The target is the divalent-cation tolerance protein CutA from Escherichia coli.

Target sequence: MLDEKSSNTASVVVLCTAPDEATAQDLAAKVLAEKLAACATLIPGATSLYYWEGKLEQEYEVQMILKTTVSHQQALLECLKSHHPYQTPELLVLPVTHGDTDYLSWLNASLR

Starting antibody Fv, numbered sequentially along each chain: VH: EVTLKESGPALVKPTQTLTLTCTFSGFSLSSRSFEAGWIRQPPGKALEWLANIRHGGDKYYNPSLKNRLTISKDTSKNQVVLTMTNMDPVDTATYYCARLRVQHLYVWGQGTMVTVSS VL: DIQMTQSPSSLSASVGDRVTITCLASEDIHHDLAWYQQKPGKAPKLLIYAALFLRSGVPSRFSGSGSGTDYTLTISSLQPEDFATYYCQQGYSDLLTFGGGTKVEIK

The two are predicted to dock like this:
């Protein structure tokens, strides 16, 4: 039996990559304006390696880490996708299993 | 620094096809963050959006212009091209190209005035 | 199409005045709104994006506010260089639309 009640306010981290820091900042601005994320941490200097159509590709990217809740995650993913320059951007949701109570309280209070 | 420059004819006769070129400097059209668009402004009137193109080839057009518009890119020349068919005197305007980032027009060209008259 | 109704179409103001310009969207645009300044014979310049955020280098006397369908550009203390035409633009749909513009003139 799943505990659906505990997941509505549970915190999540969303991973999203952007092609450069300016794009990451603009995406962060959009999701912060909508209060879909409490925080967007932008980490430049990522190197992404993957196969595409049989060829090994290498891309330089900015890793975005966005903090939100389960109840906001769908709207956050939709906002990021619709504003993202990539056709298929990285959008991964990671559950937060534990966190500092004061930080998680602040996170929830920053959302609408 | 990213700069954009429009080029094309200053005068076009009614029914002719207008071709405008926007040349990018300081930014490569092969970038995965590339998005560009065209906007026009008739003398003394408001801005009117015409078309956008993204890196992946997605294109969007102002529906009121009834398939008169074609936007394309030439990555080797670092250029965006707009074609507008069946020109009419009401199409007299300054035409701008612009670079988009997250759906706002953060870099604009200087604009080029196109007059449509016989 | 998302229609953008901008008001007023023109206004007269003195240096030092507080100026507000409003933009009404025909549907919720979720803060996907930009403000531009245009001086005669020049290309527009971006002032504000995502309704709330100033472009780097824009003076802090400019601010954006609003949500849903109702958005406002405020100039807290008008300067001589601020006499221009201002446009809002929605980016929520893939089909961008502009407001009709607001001409700010010296009184």
């Amino acid at each position: 039996m799943l505990d659906e009640k505990s997941s509505n306010t549970a915190s999540v981290v969303v991973l999203c990559t952007a092609p450069d820091e300016a794009t990451a900042q603009d995406l962060a601005a959009k999701v912060l304006a909508e209060k879909l994320a409490a925080c967007a941490t932008l980490i430049p200097g990522a190197t992404s390696l993957y196969y595409w159509e049989g060829k090994l590709e290498q891309e330089y990217e900015v890793q975005m880490i966005l903090k939100t809740t389960v109840s906001h995650q769908q709207a956050l993913l939709e906002c990021l996708k619709s504003h993202h320059p990539y056709q298929t951007p990285e959008l991964l949701v990671l559950p937060v299993t534990h966190g500092d109570t004061d930080y998680l309280s602040w996170l929830n209070a920053s959302l609408r | 620094e990213v700069t954009l420059k429009e080029s094309g004819p200053a005068l076009v006769k009614p029914t002719q096809t207008l071709t405008l070129t926007c040349t990018f400097s300081g930014f490569s059209l092969s970038s995965r963050s590339f998005e560009a668009g065209w906007i026009r402004q008739p003398p003394g009137k408001a801005l009117e959006w015409l078309a956008n193109i993204r890196h992946g080839g997605d294109k969007y057009y102002n529906p009121s212009l009834k398939n008169r518009l074609t936007i394309s890119k030439d990555t080797s020349k670092n250029q965006v091209v707009l074609t507008m068919t069946n020109m009419d005197p009401v199409d007299t305007a300054t035409y701008y190209c612009a670079r988009l980032r997250v759906q706002h027009l953060y870099v604009w060209g200087q604009g080029t005035m196109v007059t449509v008259s016989s | 199409d998302i229609q953008m109704t901008q008001s007023p179409s023109s206004l007269s103001a003195s240096v030092g005045d507080r100026v507000t310009i409003t933009c009404l969207a025909s549907e919720d645009i979720h803060h996907d709104l930009a403000w531009y300044q245009q001086k005669p014979g020049k290309a527009p310049k971006l002032l504000i994006y995502a309704a709330l955020f100033l472009r780097s280098g824009v003076p802090s006397r400019f601010s954006g506010s609003g949500s849903g369908t109702d958005y406002t550009l405020t100039i807290s203390s008008l300067q001589p260089e601020d006499f221009a035409t201002y446009y809002c633009q929605q980016g929520y749909s893939d089909l961008l639309t502009f407001g009709g513009g607001t001409k700010v003139e010296i009184k």

All structures and effects described here are computed predictions, and none has been confirmed by experiment.

## Design 1

VL p.Asp32Thr + p.Leu52Trp replaces an aspartate that salt-bridges CutA Lys30 and hydrogen-bonds to His83, and a leucine resting on CutA Ala33. Predicted affinity is far lower than for the starting Fv, which serves as the reference until bettered. No reliable pose emerges, so lost charge pairing and added bulk are both possible causes.

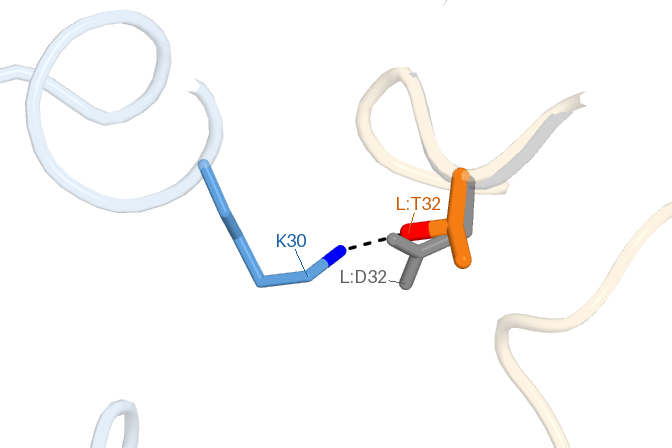
VL p.Asp32Thr near CutA Lys30, with the reference overlaid on the new pose; the old side chain is gray, the new one orange and target residues blue. The close-ups each come from a single predicted structure, whose polar contacts are dashed; only those that persist from model to model count as bonds in the text.

## Design 2

In VH p.His55Gly + p.Gln103Leu, the original histidine has no stable target contact and the glutamine only grazes CutA Ser82 and His83. Predicted affinity is essentially unchanged, and neither substitution is kept. VH Leu103 packs against CutA His83 and VH Arg54 hydrogen-bonds to the CutA His84 backbone, without evident benefit.

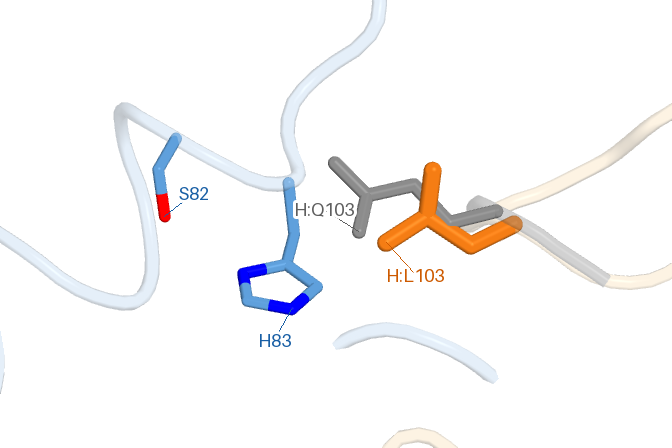
VH p.Gln103Leu beside CutA Ser82 and His83.

## Design 3

VH p.Gln103Leu + p.Leu105Phe pairs the same glutamine substitution with one at a leucine lacking stable target contact. The design is a comparable predicted binder, and the reference stands. VH Leu103 again meets CutA His83, VH Arg54 reaches CutA His84 and Pro85, and VH Phe105 stays unengaged. These extra contacts apparently add little.

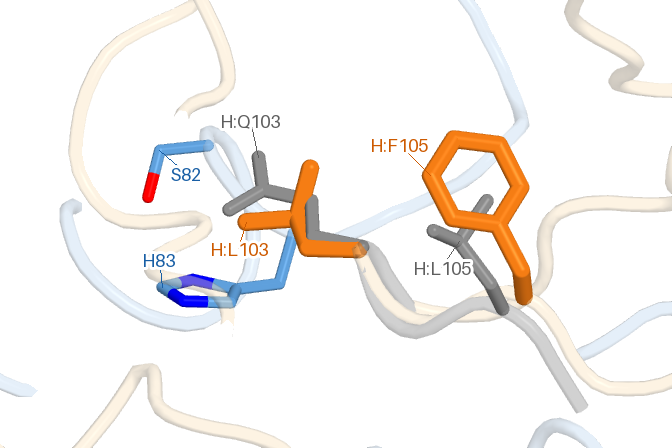
VH p.Gln103Leu + p.Leu105Phe with CutA Ser82 and His83.

## Design 4

VL p.His30Tyr + p.Asp32Thr replaces a histidine hydrogen-bonded to CutA Glu34 and the aspartate paired with CutA Lys30 and His83. The pair is predicted to weaken binding. VL Tyr30 lies against CutA Ala33 and Glu34, and VL Thr32 against CutA Lys30, while VH Arg101 shifts toward CutA Asp20. Packing probably fails to compensate for the lost polar bonds.

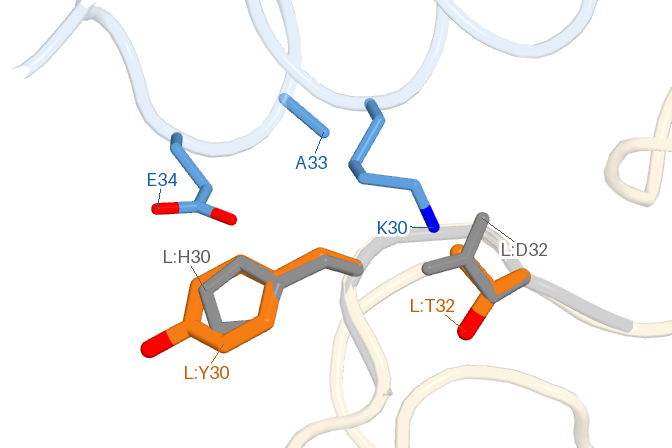
VL p.His30Tyr + p.Asp32Thr near CutA Lys30, Ala33 and Glu34, with the reference overlaid on the new pose.

## Design 5

VH p.Val102Phe + VL p.Ala50Lys enlarges two small residues: the valine sits against CutA Asp26, Leu27 and His83, and the alanine against CutA Ala29. The result is a much poorer predicted binder whose placement is uncertain. Crowding against the target helix is plausible at either position.

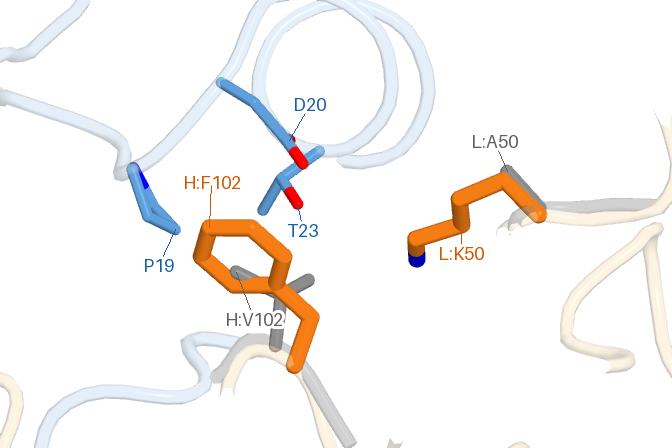
VH p.Val102Phe + VL p.Ala50Lys with CutA Pro19, Asp20 and Thr23, the reference overlaid on the new pose.

## Design 6

VL p.His30Tyr alone replaces the histidine bonded to CutA Glu34. Predicted affinity is lower. The tyrosine touches CutA Ala33 and Glu34 without a hydrogen bond, and VH Arg101 loses its salt bridge to CutA Asp26. The larger ring seems to cost a polar bond and disturb the pose, and could account for much of the loss in design 4.

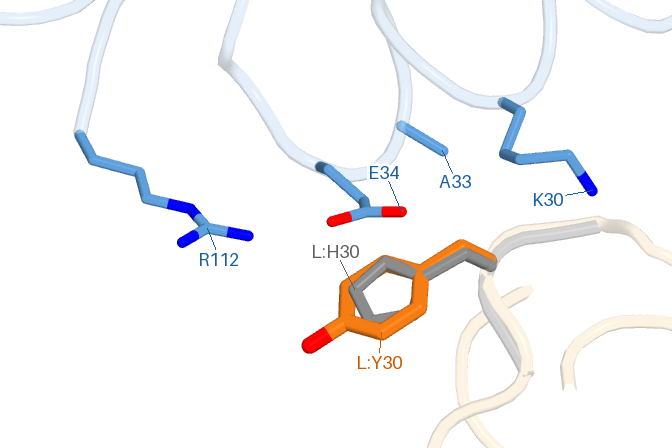
VL p.His30Tyr near CutA Lys30, Ala33 and Glu34, with the reference overlaid on the new pose.

## Design 7

VH p.Gln103Asp + VL p.His31Asn alters the glutamine bordering CutA Ser82 and His83, and a histidine that contacts CutA Ala33 and hydrogen-bonds to Glu34. Together they are predicted to weaken binding sharply. The complex is too uncertain to assign contacts or to blame either substitution.

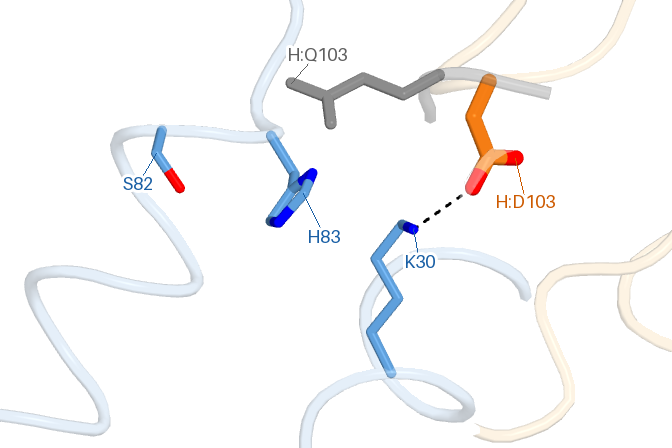
VH p.Gln103Asp with CutA Lys30, Ser82 and His83.

## Design 8

VH p.Ser33His + VL p.Ala50Gln replaces a serine that touches CutA Pro19 and hydrogen-bonds to Asp20, and the alanine facing CutA Ala29. Predicted affinity is much lower, with no dependable pose. As in design 5, larger side chains may not fit where small ones approach the target, although neither substitution is isolated.

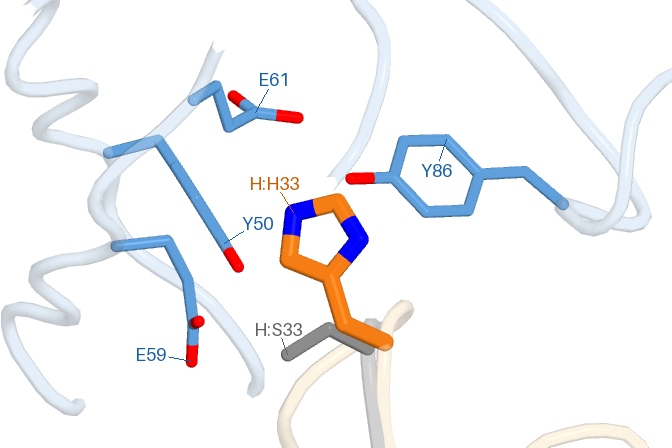
VH p.Ser33His with CutA Tyr50, Glu59, Glu61 and Tyr86, the reference overlaid on the new pose.

## Design 9

VH p.Arg101Phe + VL p.Tyr49Met changes two neighbours of CutA Asp26. The arginine salt-bridges it and lies along CutA Ala22 and Thr23, while the framework tyrosine packs against it. This is a far poorer predicted binder, without a trustworthy pose. Phenylalanine cannot pair with a carboxylate, a plausible cause, though the methionine may contribute.

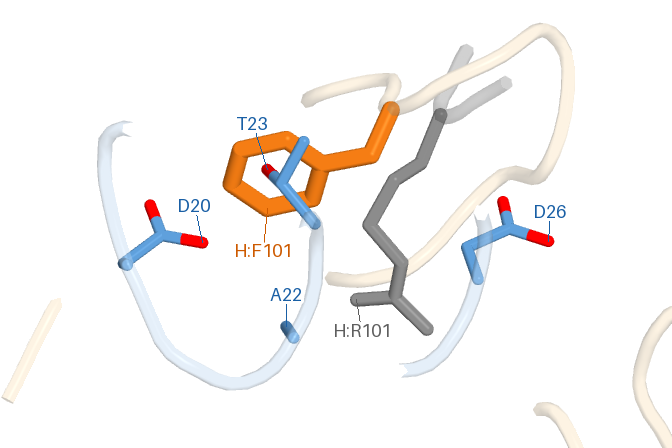
VH p.Arg101Phe with CutA Asp20, Ala22, Thr23 and Asp26.

## Design 10

VH p.Leu105Phe + p.Tyr106Asp changes two CDR-H3 residues that make no persistent target contact. Predicted affinity is higher, and this design becomes the reference. Neither new residue engages CutA, so contacts do not explain the gain. An effect on loop shape or overall charge is possible. VH Phe105 brings no gain in design 3, which hints at VH Asp106 or the combination, but the aspartate is not tested alone.

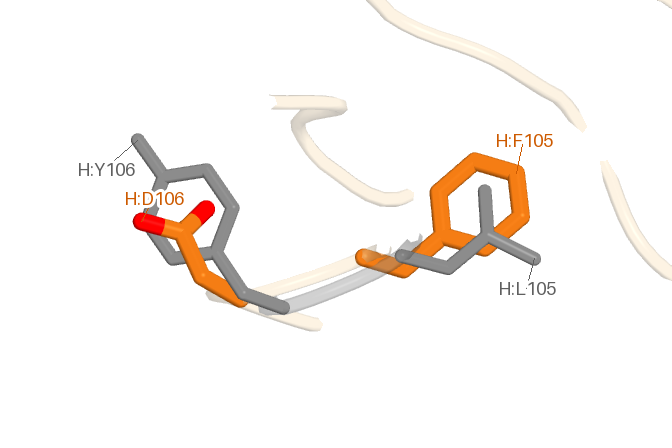
VH p.Leu105Phe + p.Tyr106Asp, with no CutA residue close enough to draw.

## Design 11

VL p.Asp32Ser removes the carboxylate that engages CutA Lys30 and His83. This single substitution is predicted to weaken binding greatly, and no pose is well defined. Serine probably sacrifices both the salt bridge and packing. Threonine retains packing on CutA Lys30 in design 4, perhaps explaining the milder loss there.

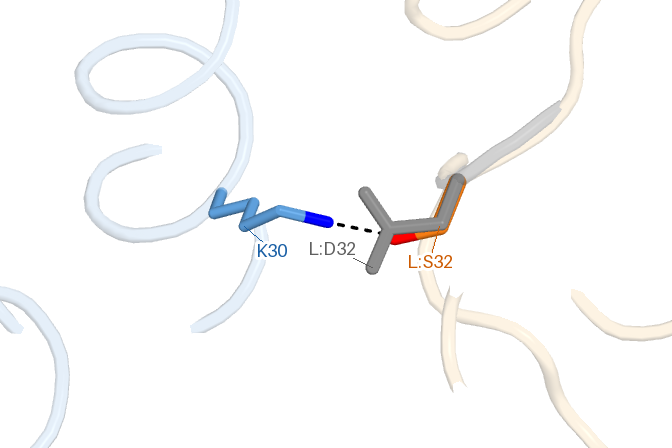
VL p.Asp32Ser near CutA Lys30, with the reference overlaid on the new pose.

## Design 12

VH p.His55Tyr + p.Gly56Ser alters two CDR-H2 residues with no lasting hold on the target. Predicted affinity stays about level, and neither is retained. VH Tyr55 remains unengaged, VH Ser56 just brushes CutA Gln87, and VL His30 loses its packing on CutA Glu34. The substituted positions appear too peripheral to matter much.

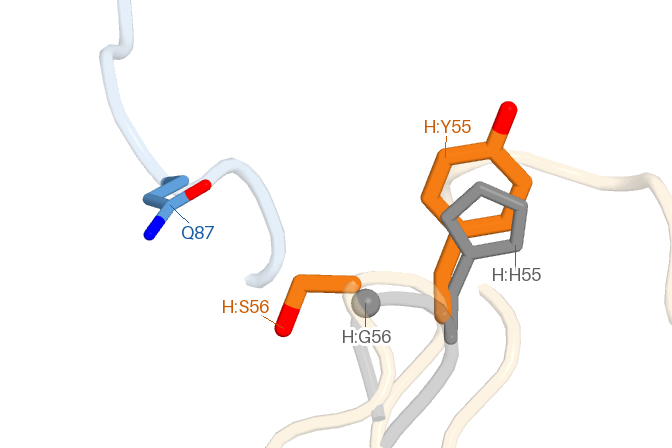
VH p.His55Tyr + p.Gly56Ser near CutA Gln87.

## Design 13

VL p.Asp94Gly + p.Leu95Ser shrinks two CDR-L3 residues without stable target contacts. The design is a slightly better predicted binder and becomes the reference. The new residues do not engage CutA either, but VH Arg54 hydrogen-bonds to the backbone of CutA His84 and Pro85, and VH Gln103 settles against CutA His83. VL His30 loses packing on CutA Glu34. A small, indirect adjustment of the pose may underlie the gain.

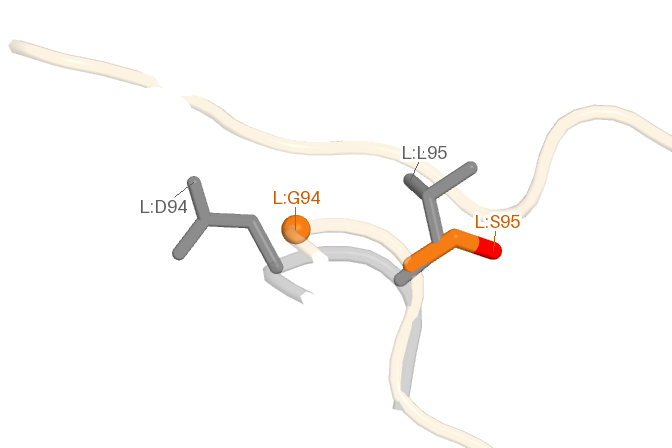
VL p.Asp94Gly + p.Leu95Ser, with no CutA residue close enough to draw.

## Design 14

VL p.His31Asn, now alone, replaces the histidine that packs against CutA Ala33 and Glu34 and hydrogen-bonds to the latter. Predicted affinity is far lower. The asparagine bonds to the CutA Ala33 backbone instead, and new bonds from VH Gly56 and Asp58 to CutA Gln87 do not compensate. The smaller amide probably cannot reproduce the ring's packing and reach, which may also contribute to the loss in design 7.

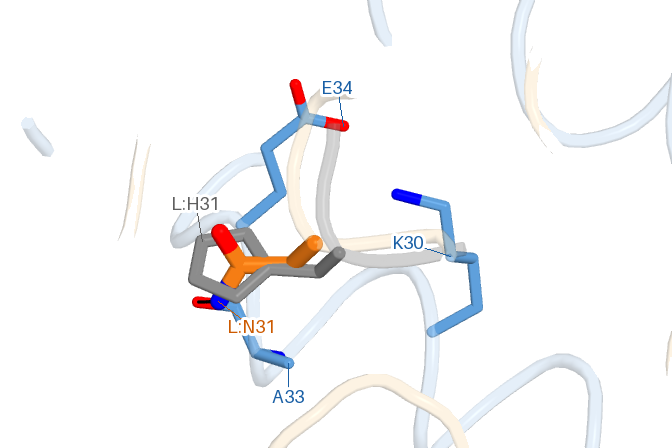
VL p.His31Asn with CutA Lys30, Ala33 and Glu34.

## Design 15

VH p.Arg32Val + VL p.His30Asn replaces an arginine that salt-bridges CutA Glu59 and Glu61 and hydrogen-bonds to Tyr86, and a histidine bonded to CutA Glu34. A much poorer predicted binder results. VH Val32 offers only packing, on CutA Pro19 and Tyr86. VL Asn30 keeps a backbone hydrogen bond to CutA Lys30 but loses Glu34. Missing polar contacts at either site could be responsible.

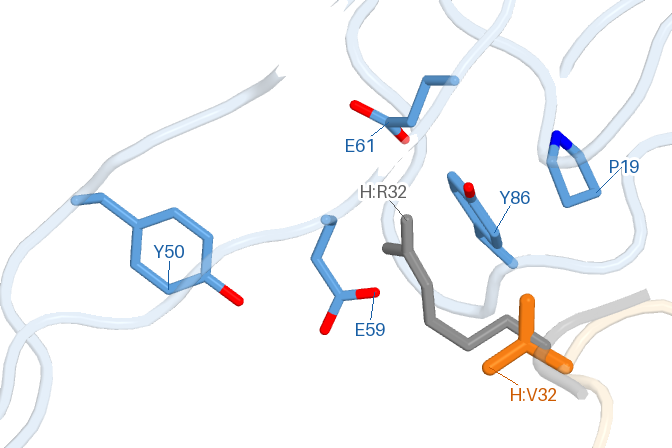
VH p.Arg32Val with CutA Pro19, Tyr50, Glu59, Glu61 and Tyr86.

## Design 16

VH p.Glu35Gln neutralizes a glutamate in marginal contact with CutA Pro85. It is predicted to strengthen binding slightly and joins the reference. The glutamine's contact remains marginal. VH Arg101 trades packing on CutA Thr23 for a hydrogen bond to the Ala22 backbone, while VH His104 and VL Tyr49 lose contacts with CutA Asp26. Removing a negative charge opposite a largely acidic surface may help.

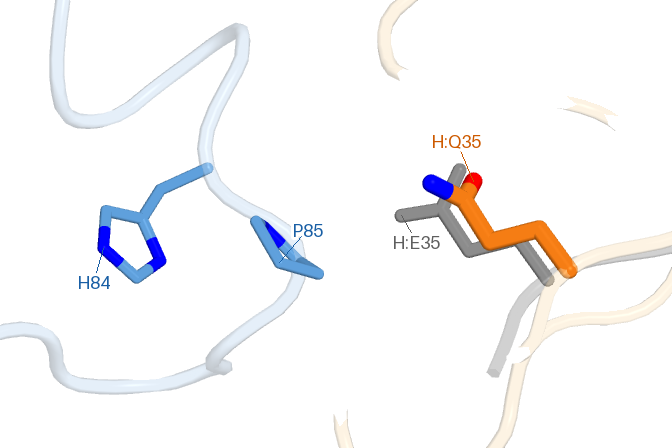
VH p.Glu35Gln near CutA His84 and Pro85.

## Design 17

VH p.Arg101Tyr + VL p.Asp32Tyr replaces the salt-bridge partners of CutA Asp26 and Lys30, respectively. Predicted affinity is drastically lower, and the Fv cannot be placed reliably. Bulky, neutral rings presumably suit this charged helix poorly, although their separate effects are unknown.

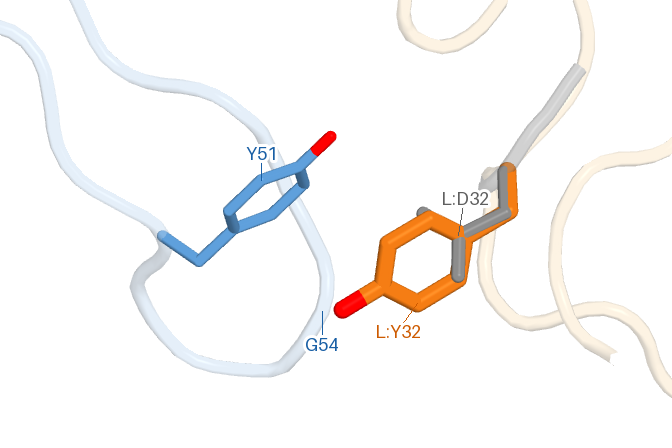
VL p.Asp32Tyr with CutA Tyr51 and Gly54, the reference overlaid on the new pose.

## Design 18

VH p.Arg32Gln neutralizes the arginine that engages CutA Glu59, Glu61 and Tyr86. Predicted binding is about the same, and the reference keeps arginine. The glutamine hydrogen-bonds to CutA Glu59 and packs against Tyr86, so these salt bridges appear replaceable. The loss in design 15 therefore more likely reflects valine's inability to form a side-chain hydrogen bond, the VL His30 substitution, or both.

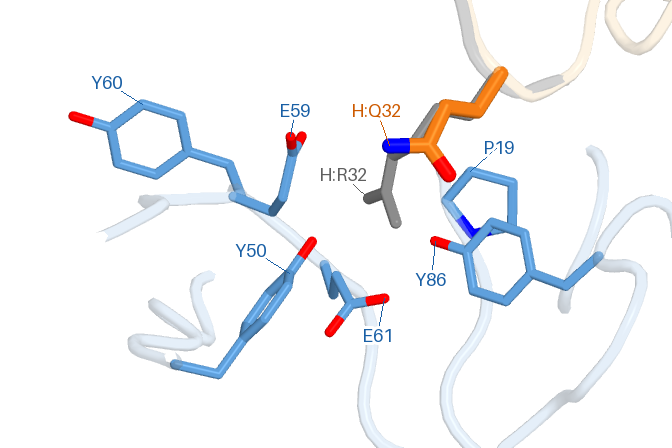
VH p.Arg32Gln with CutA Pro19, Tyr50, Glu59, Tyr60, Glu61 and Tyr86.

## Final reference

The best overall is design 16, carrying VH p.Glu35Gln + p.Leu105Phe + p.Tyr106Asp and VL p.Asp94Gly + p.Leu95Ser. Its predicted affinity is far higher than that of the starting Fv, and its interface is modelled with moderate confidence.

Final sequence: VH: EVTLKESGPALVKPTQTLTLTCTFSGFSLSSRSFQAGWIRQPPGKALEWLANIRHGGDKYYNPSLKNRLTISKDTSKNQVVLTMTNMDPVDTATYYCARLRVQHFDVWGQGTMVTVSS VL: DIQMTQSPSSLSASVGDRVTITCLASEDIHHDLAWYQQKPGKAPKLLIYAALFLRSGVPSRFSGSGSGTDYTLTISSLQPEDFATYYCQQGYSGSLTFGGGTKVEIK

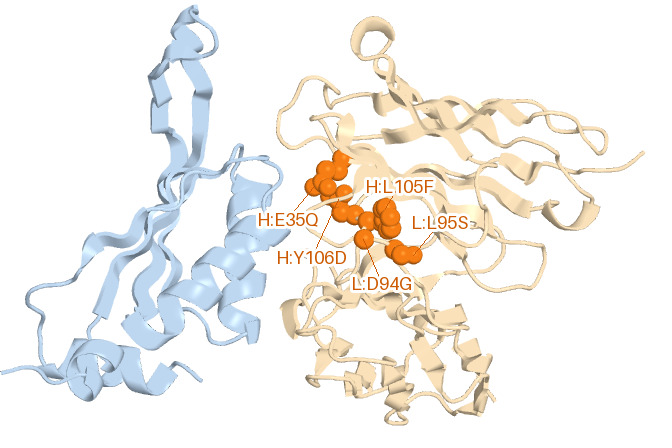
The final complex, with CutA pale blue, the Fv pale orange and side chains that differ from the start as orange spheres.

## What the predictions favor

The predictions favor polar complementarity to the CutA helix bearing Asp26, Lys30 and Glu34. Single substitutions support an aspartate at VL 32, facing CutA Lys30 and His83, and histidines at VL 30 and 31, facing CutA Glu34. Paired substitutions suggest, less firmly, keeping VH Arg101 opposite CutA Asp26 and retaining the small VH Ser33, VH Val102 and VL Ala50. At VH 32, either arginine or glutamine serves to reach CutA Glu59.

The predicted gains come from positions with little or no direct contact, including a neutral amide at VH 35, whereas extra packing from leucine at VH 103 brings no evident benefit. The changes to avoid are those that add bulk at the closely fitted small residues or give up hydrogen bonds and charge pairs along the target helix.